The target was an archaeal protein of the UPF0147 family, and the binder was an antibody Fv directed at a largely helical patch of its surface.

Target sequence: MDNTHLKEVIEFLGQLKEDPDMSKRFKEKADQIIVMLSEGSILAVEKALLVLEELNASDLSSYHRTQVWDVISMLESSKTT

Starting Fv: VH: EVQLVESGGGLVQPGGSLRLSCAASGFTVSSNFMSWVRQAPGKGLEWVSLIATRFGTAYYADSVKGRFTISRDNSKNTLYLQMNSLRAEDTAVYYCARIDPYTDVVGFDVWGQGTLVTVSS VL: DIQMTQSPSSLSASVGDRVTITCQASQDINKWLNWYQQKPGKAPKLLIYDASNLYTGVPSRFSGSGSGTDFTFTISSLQPEDIATYYCQQLTVRTATFGQGTKVEIK

Structure prediction before any mutation:
Amino acid sequence: MDNTHLKEVIEFLGQLKEDPDMSKRFKEKADQIIVMLSEGSILAVEKALLVLEELNASDLSSYHRTQVWDVISMLESSKTT
Amino acid sequence: EVQLVESGGGLVQPGGSLRLSCAASGFTVSSNFMSWVRQAPGKGLEWVSLIATRFGTAYYADSVKGRFTISRDNSKNTLYLQMNSLRAEDTAVYYCARIDPYTDVVGFDVWGQGTLVTVSS
Amino acid sequence: DIQMTQSPSSLSASVGDRVTITCQASQDINKWLNWYQQKPGKAPKLLIYDASNLYTGVPSRFSGSGSGTDFTFTISSLQPEDIATYYCQQLTVRTATFGQGTKVEIK
Repeated sequence: MDNTHLKEVIEFLGQLKEDPDMSKRFKEKADQIIVMLSEGSILAVEKALLVLEELNASDLSSYHRTQVWDVISMLESSKTT
Repeated sequence: EVQLVESGGGLVQPGGSLRLSCAASGFTVSSNFMSWVRQAPGKGLEWVSLIATRFGTAYYADSVKGRFTISRDNSKNTLYLQMNSLRAEDTAVYYCARIDPYTDVVGFDVWGQGTLVTVSS
Repeated sequence: DIQMTQSPSSLSASVGDRVTITCQASQDINKWLNWYQQKPGKAPKLLIYDASNLYTGVPSRFSGSGSGTDFTFTISSLQPEDIATYYCQQLTVRTATFGQGTKVEIK
């Protein structure tokens, strides 16, 4: 994982948390993902992807679904490094 | 005002290569999810590939994986599809299309008019 | 892979008729289904997104409903300009899958 890419993912998640239209559940899960990615564990990206796909399937407005798609795709790019 | 224009189609032999271009105007390619969709003569629509926004992560249909490469040139605001090891079943009109992540519309809301690729010996 | 099955593959109806097309997903896709119209020789156009939302500029005679695996597209009063092939589509960041299409003609 490129640390620059990981830092950009964490920053983008932080920006999405600032959106007043995001649900409380999303903000809690985003915090969880930020912690996982900041710790840099070997499975952090895979666990974060599972949380994001769960959120994408259930709770997001259509607008915010594509923002979550951005995070997913950024994380999937990061897996190849 | 928003427009996509494909080019680069033509006649090519099986096993050959071809690069398609999709020039965008009215919006920035790198800020949108961009996709290629094809349609064989008399057949339905088939999704081919997508390139995501920020890091340009690429996704492919199984039928083209390993043979086709989606890419973009942000300085030219252009999407590409490099097609290698072409087969007869790749014969189709190729469309480019976009998804705008900044609206509540999650779908291909802008399409080009297509470019024909014919793979024939 | 998610597969999308449309019914019927073609139909013929009179101007003013109600037309119904169905689309079935091989697994639960929530409401994340789109409908497109394609006229001969032209690119597809988005009509409906997220199962039931009309895209900007689309006439109100077009509608969609459903969630999970079973979806319906309706033209409430068929017009001559509605001659086209209609496609359902599921869409994720990783893949998209179209139904095989339904050709609508005026008899």

All structures and outcomes here come from computation, with no affinity ever measured. H: and L: mark the antibody's heavy and light chains, each numbered sequentially, and unprefixed residues belong to the target.

The site ran mainly from S62 to S77, with W69 and D70 near its middle and H5, E8 and F12 alongside. Each step tried one swap on the baseline, the best design up to that point.

## Step 1: H:D100K

H:D100, in CDR-H3, had no steady contact with the target. With lysine there, predicted engagement intensified greatly, and the swap entered the baseline.

The lysine made no steady contact either, but its surroundings shifted. H:R54 gained a salt bridge to D70, H:Y102 gained a backbone hydrogen bond to T66, and H:P101 lost its bonds to T66 and Q67. The charge reversal may have resettled the loop or better suited the site's acidic residues.

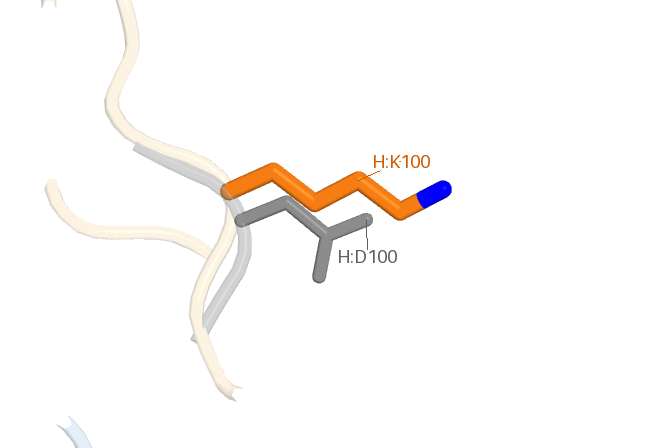
H:D100K, with the old side chain gray and the new one orange; target residues, blue in these close-ups, are too distant to appear. The close-ups each come from a single predicted structure, whose polar contacts are dashed; only those that persist from model to model count as bonds in the text.

## Step 2: H:Y102F

H:Y102, also in CDR-H3, lay against Y63, T66, Q67 and D70, hydrogen-bonding to D70 and, through its backbone, to T66. The phenylalanine variant seemed to bind less strongly in the model and was dropped.

Without the hydroxyl, the D70 bond vanished, as did packing on T66 and D70. Neighboring H:T103 lost its backbone bond to Y63. A wholly nonpolar side chain may sit poorly among these polar groups.

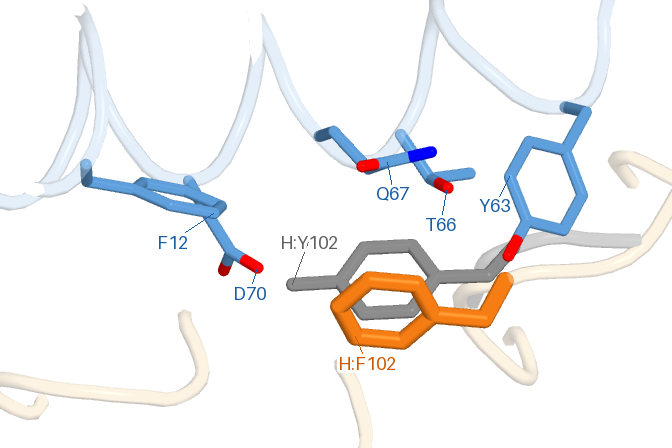
H:Y102F with F12, Y63, T66, Q67 and D70.

## Step 3: H:I99M

H:I99, at the base of CDR-H3, only grazed W69. Following the swap to methionine, predicted binding was about as strong as before, so isoleucine stayed.

Methionine reached both T66 and W69, but L:N30 lost its hydrogen bond to A57 and L:R94 its packing on E76. Gains and losses may have cancelled.

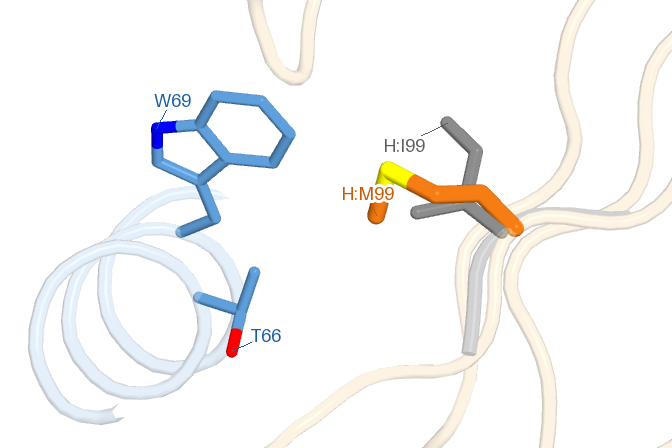
H:I99M with T66 and W69.

## Step 4: H:Y102I

This swap replaced the tyrosine spanning Y63, T66, Q67 and D70 with isoleucine. Modelled engagement waned, and the baseline stood.

Isoleucine kept only the Y63 packing and the backbone bond to T66. Like phenylalanine, it offered Q67 and D70 no polar side-chain group, a plausible shared weakness.

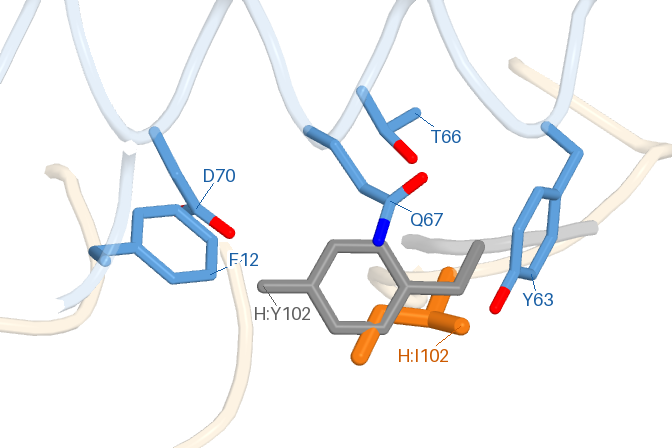
H:Y102I with F12, Y63, T66, Q67 and D70.

## Step 5: H:V106Y

H:V106, in CDR-H3, nestled among S62, R65, T66 and W69. The tyrosine variant was predicted to bind far less strongly and was discarded.

The ring kept three of those partners but lost S62, and L:L91 came off W69. A rigid aromatic group probably fitted this recess poorly, despite new W69 contacts from H:L50 and L:V93.

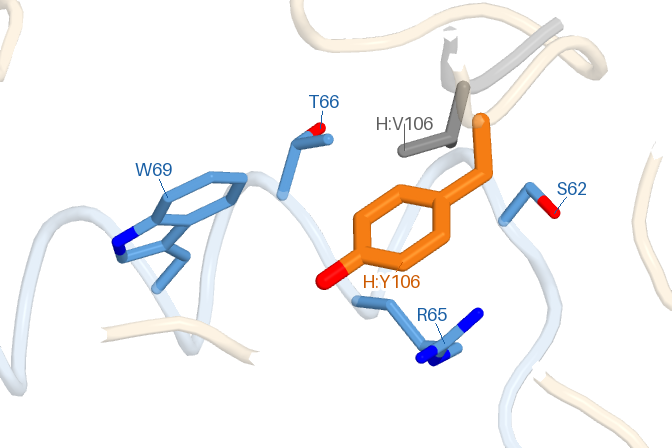
H:V106Y with S62, R65, T66 and W69.

## Step 6: H:Y102Q

Here glutamine replaced the tyrosine that bonded to D70 and packed from Y63 onward. Following the swap, computed binding was about unchanged, and tyrosine was retained.

Glutamine made the same contacts as phenylalanine, with no D70 bond, so contacts alone do not explain the difference. Polar character may matter more here than that particular bond.

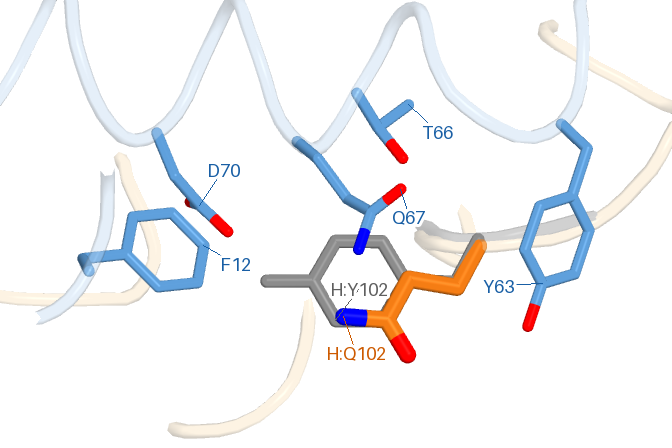
H:Y102Q with F12, Y63, T66, Q67 and D70.

## Step 7: H:V106W

Tryptophan took the place of the valine between S62, R65, T66 and W69. Predicted engagement waned, so valine remained.

The indole packed only on T66 and W69. H:F33 lost W69, and H:Y102 lost its Y63 packing and T66 backbone bond. The bulk apparently displaced its neighbors, although size cannot be everything, since the smaller tyrosine had fared worse.

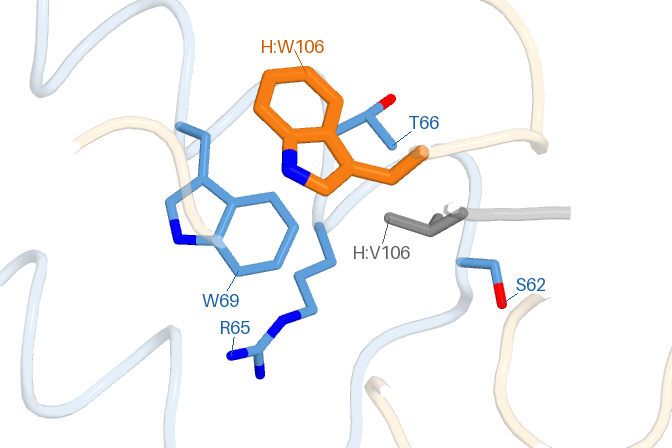
H:V106W with S62, R65, T66 and W69.

## Step 8: H:V106I

The same valine, touching S62, R65, T66 and W69, became isoleucine. In the model this variant seemed to bind more strongly, and it became the baseline.

All four partners remained, and no contacts changed elsewhere. One extra carbon probably filled the recess more snugly while preserving valine's branched, nonpolar character.

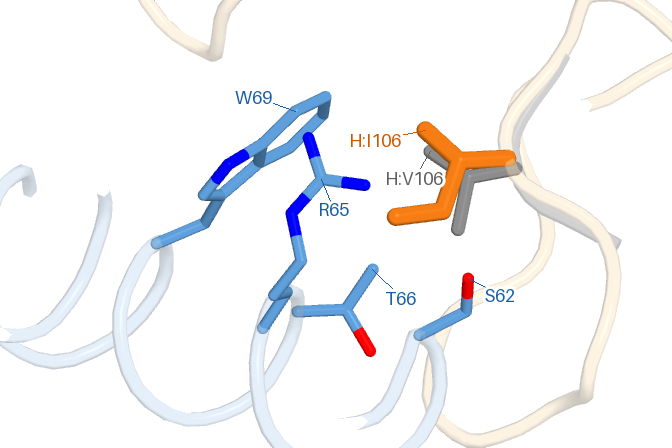
H:V106I with S62, R65, T66 and W69.

## Step 9: H:I106T

Next, threonine replaced the isoleucine packed against S62, R65, T66 and W69. Following this swap, predicted binding was weaker, and isoleucine was kept.

Threonine hydrogen-bonded to S62 but packed only against W69. The new bond apparently could not repay the lost nonpolar contact.

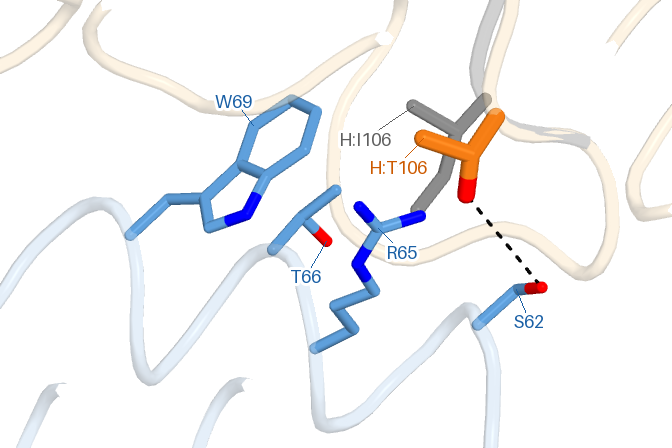
H:I106T with S62, R65, T66 and W69.

## Step 10: L:W32Y

L:W32, in CDR-L1, rested against R65. With tyrosine there, modelled engagement stayed about level, and the baseline did not change.

Tyrosine still packed on R65 and added a hydrogen bond to the S58 backbone. Aromatic faces pair well with arginine, and either ring seemed adequate.

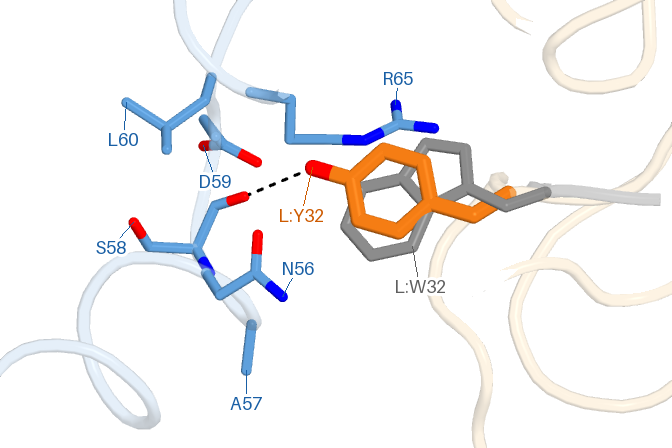
L:W32Y with N56, A57, S58, D59, L60 and R65.

## Step 11: L:D50E

L:D50, in CDR-L2, hydrogen-bonded to S62. The glutamate variant was expected to bind less strongly and was set aside.

Glutamate kept both the charge and the bond, leaving no visible cause for the decline. Its longer, more flexible side chain may have been costlier to hold in place.

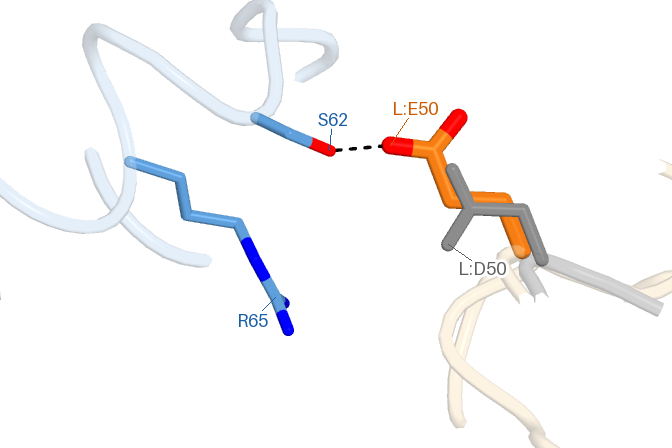
L:D50E with S62 and R65.

## Step 12: H:F55G

H:F55, in CDR-H2, packed against H5, E8, M74 and S77. Following the swap to glycine, computed binding was far weaker, so phenylalanine stayed.

Glycine merely brushed S73, M74 and S77, while H:T57 and H:Y59 lost packing on E76. New backbone bonds from H:R54 to D70 and S73 did not compensate. The ring probably anchored this loop by bridging two helical segments of the target.

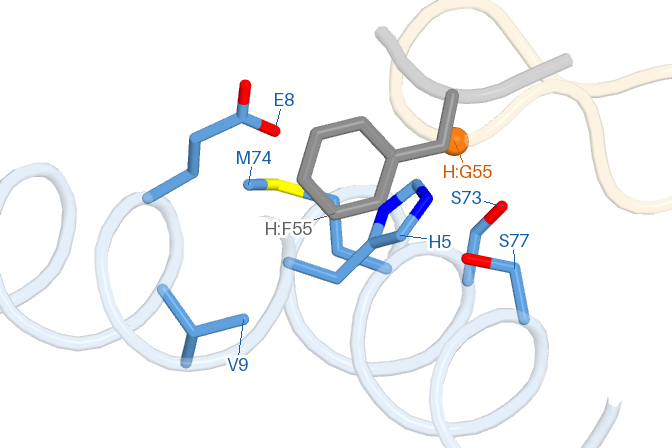
H:F55G with H5, E8, V9, S73, M74 and S77.

## Step 13: H:I106Q

Glutamine was tried in place of the isoleucine among S62, R65, T66 and W69. Predicted engagement waned sharply, and the swap was dropped.

Glutamine kept all four partners and even added hydrogen bonds to R65 and the S62 backbone. Burying an amide means stripping away its water, a cost those bonds may not have covered.

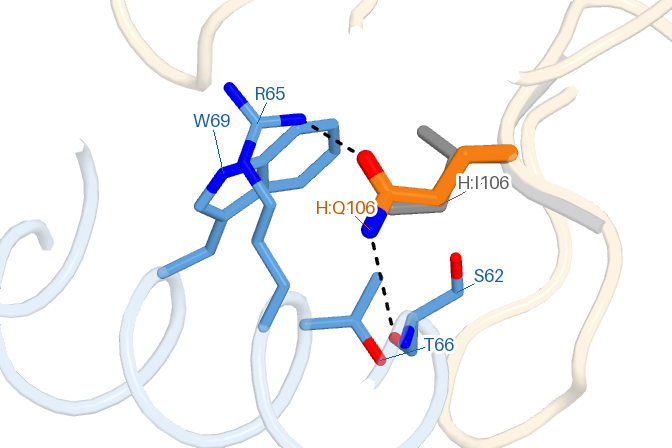
H:I106Q with S62, R65, T66 and W69.

## Step 14: H:F33H

H:F33, in CDR-H1, leaned on W69. The histidine variant seemed to bind far less strongly in the model, leaving the baseline as it was.

Histidine still touched W69, but H:T53 lost its hydrogen bond to D70 and H:T103 its backbone bond to Y63. The smaller ring likely gave up nonpolar surface without reaching a polar partner in return.

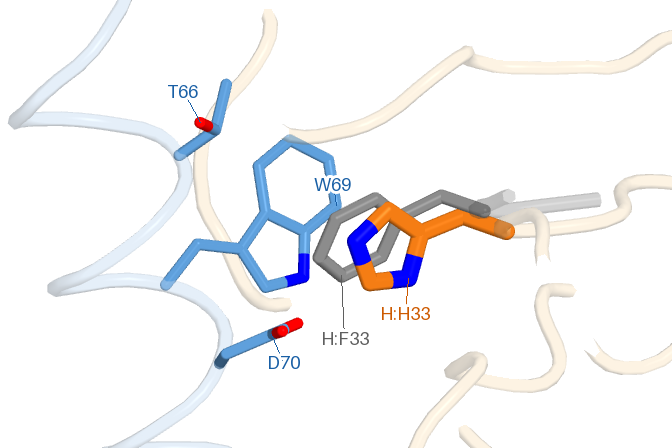
H:F33H with T66, W69 and D70.

## Step 15: H:F33R

The phenylalanine beside W69 was then exchanged for arginine. Following this swap, predicted binding was stronger, and arginine joined the baseline.

It kept the W69 packing and added a salt bridge to D70 and a hydrogen bond to S73. H:F55 also reached V9, and H:Y59 bonded to S73, though L:L91 left W69. Arginine's length probably let it lie along the tryptophan while delivering a positive charge to the aspartate.

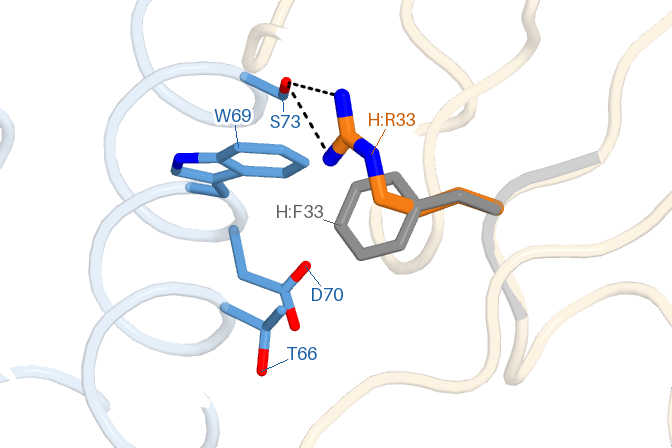
H:F33R with T66, W69, D70 and S73.

## Step 16: L:V93I

L:V93, in CDR-L3, packed against W69 and I72. With isoleucine there, modelled engagement waned, so valine was retained.

The partners were unchanged and offer no explanation. Perhaps this spot, unlike H:106, had no room for another carbon.

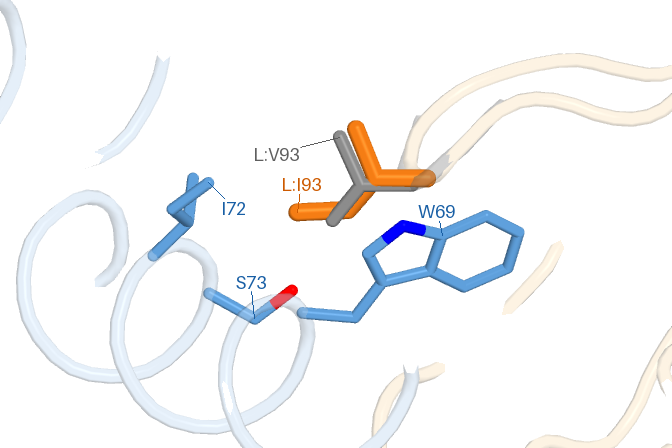
L:V93I with W69, I72 and S73.

## Step 17: H:V105I

H:V105, in CDR-H3, made only glancing contact with S62. The isoleucine variant was predicted to bind about as strongly as the baseline and was not adopted.

Isoleucine hardly reached S62 either, suggesting that the added carbon found nothing to pack against.

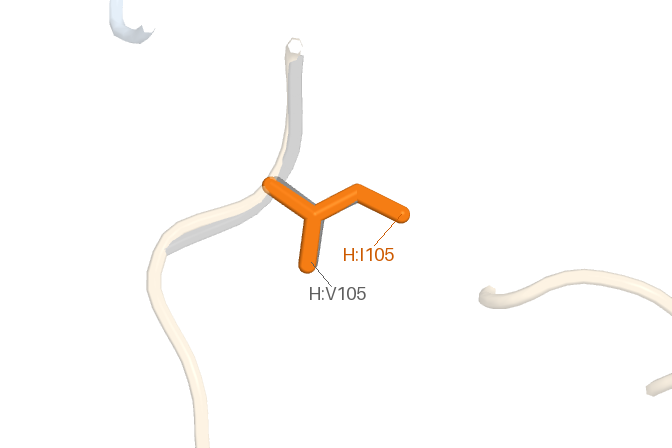
H:V105I, with no target residue near enough to be drawn.

## What this target wants

The best design overall was H:D100K + H:V106I + H:F33R, with a confidently modelled interface and far stronger predicted binding than the starting Fv.

Final Fv: VH: EVQLVESGGGLVQPGGSLRLSCAASGFTVSSNRMSWVRQAPGKGLEWVSLIATRFGTAYYADSVKGRFTISRDNSKNTLYLQMNSLRAEDTAVYYCARIKPYTDVIGFDVWGQGTLVTVSS VL: DIQMTQSPSSLSASVGDRVTITCQASQDINKWLNWYQQKPGKAPKLLIYDASNLYTGVPSRFSGSGSGTDFTFTISSLQPEDIATYYCQQLTVRTATFGQGTKVEIK

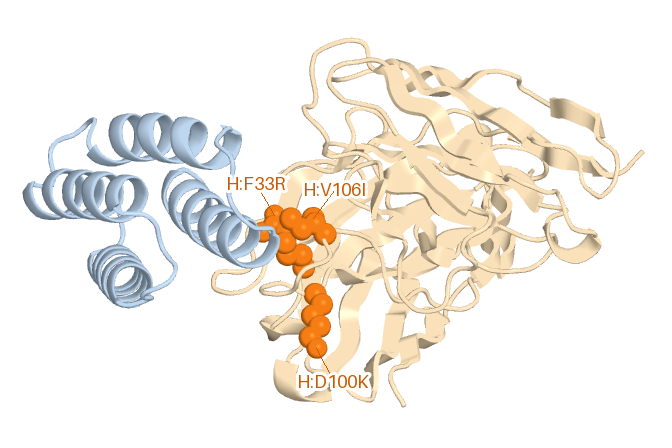
The final complex, with the target pale blue, the binder pale orange and the changed side chains as orange spheres.

The predictions favor surrounding W69 with well-fitted side chains: isoleucine at H:106, valine at L:93, and arginine at H:33, where it also reaches D70 and S73. They favor keeping H:F55 against the patch around M74, a polar-tipped tyrosine or glutamine at H:102, an aromatic ring at L:32 against R65, and the short aspartate at L:50 beside S62. Lysine is strongly preferred to aspartate at H:100, even without direct contact. H:T53, H:T57, H:Y59 and L:R94 supply further polar contacts but were never varied.

The predictions argue against aromatic or polar residues at H:106, nonpolar replacements at H:102, histidine at H:33, glycine at H:55, and lengthening L:50 or L:93. Extra hydrogen bonds alone were a poor guide, and they accompanied a predicted gain where the new side chain also preserved the packing and met a complementary charge.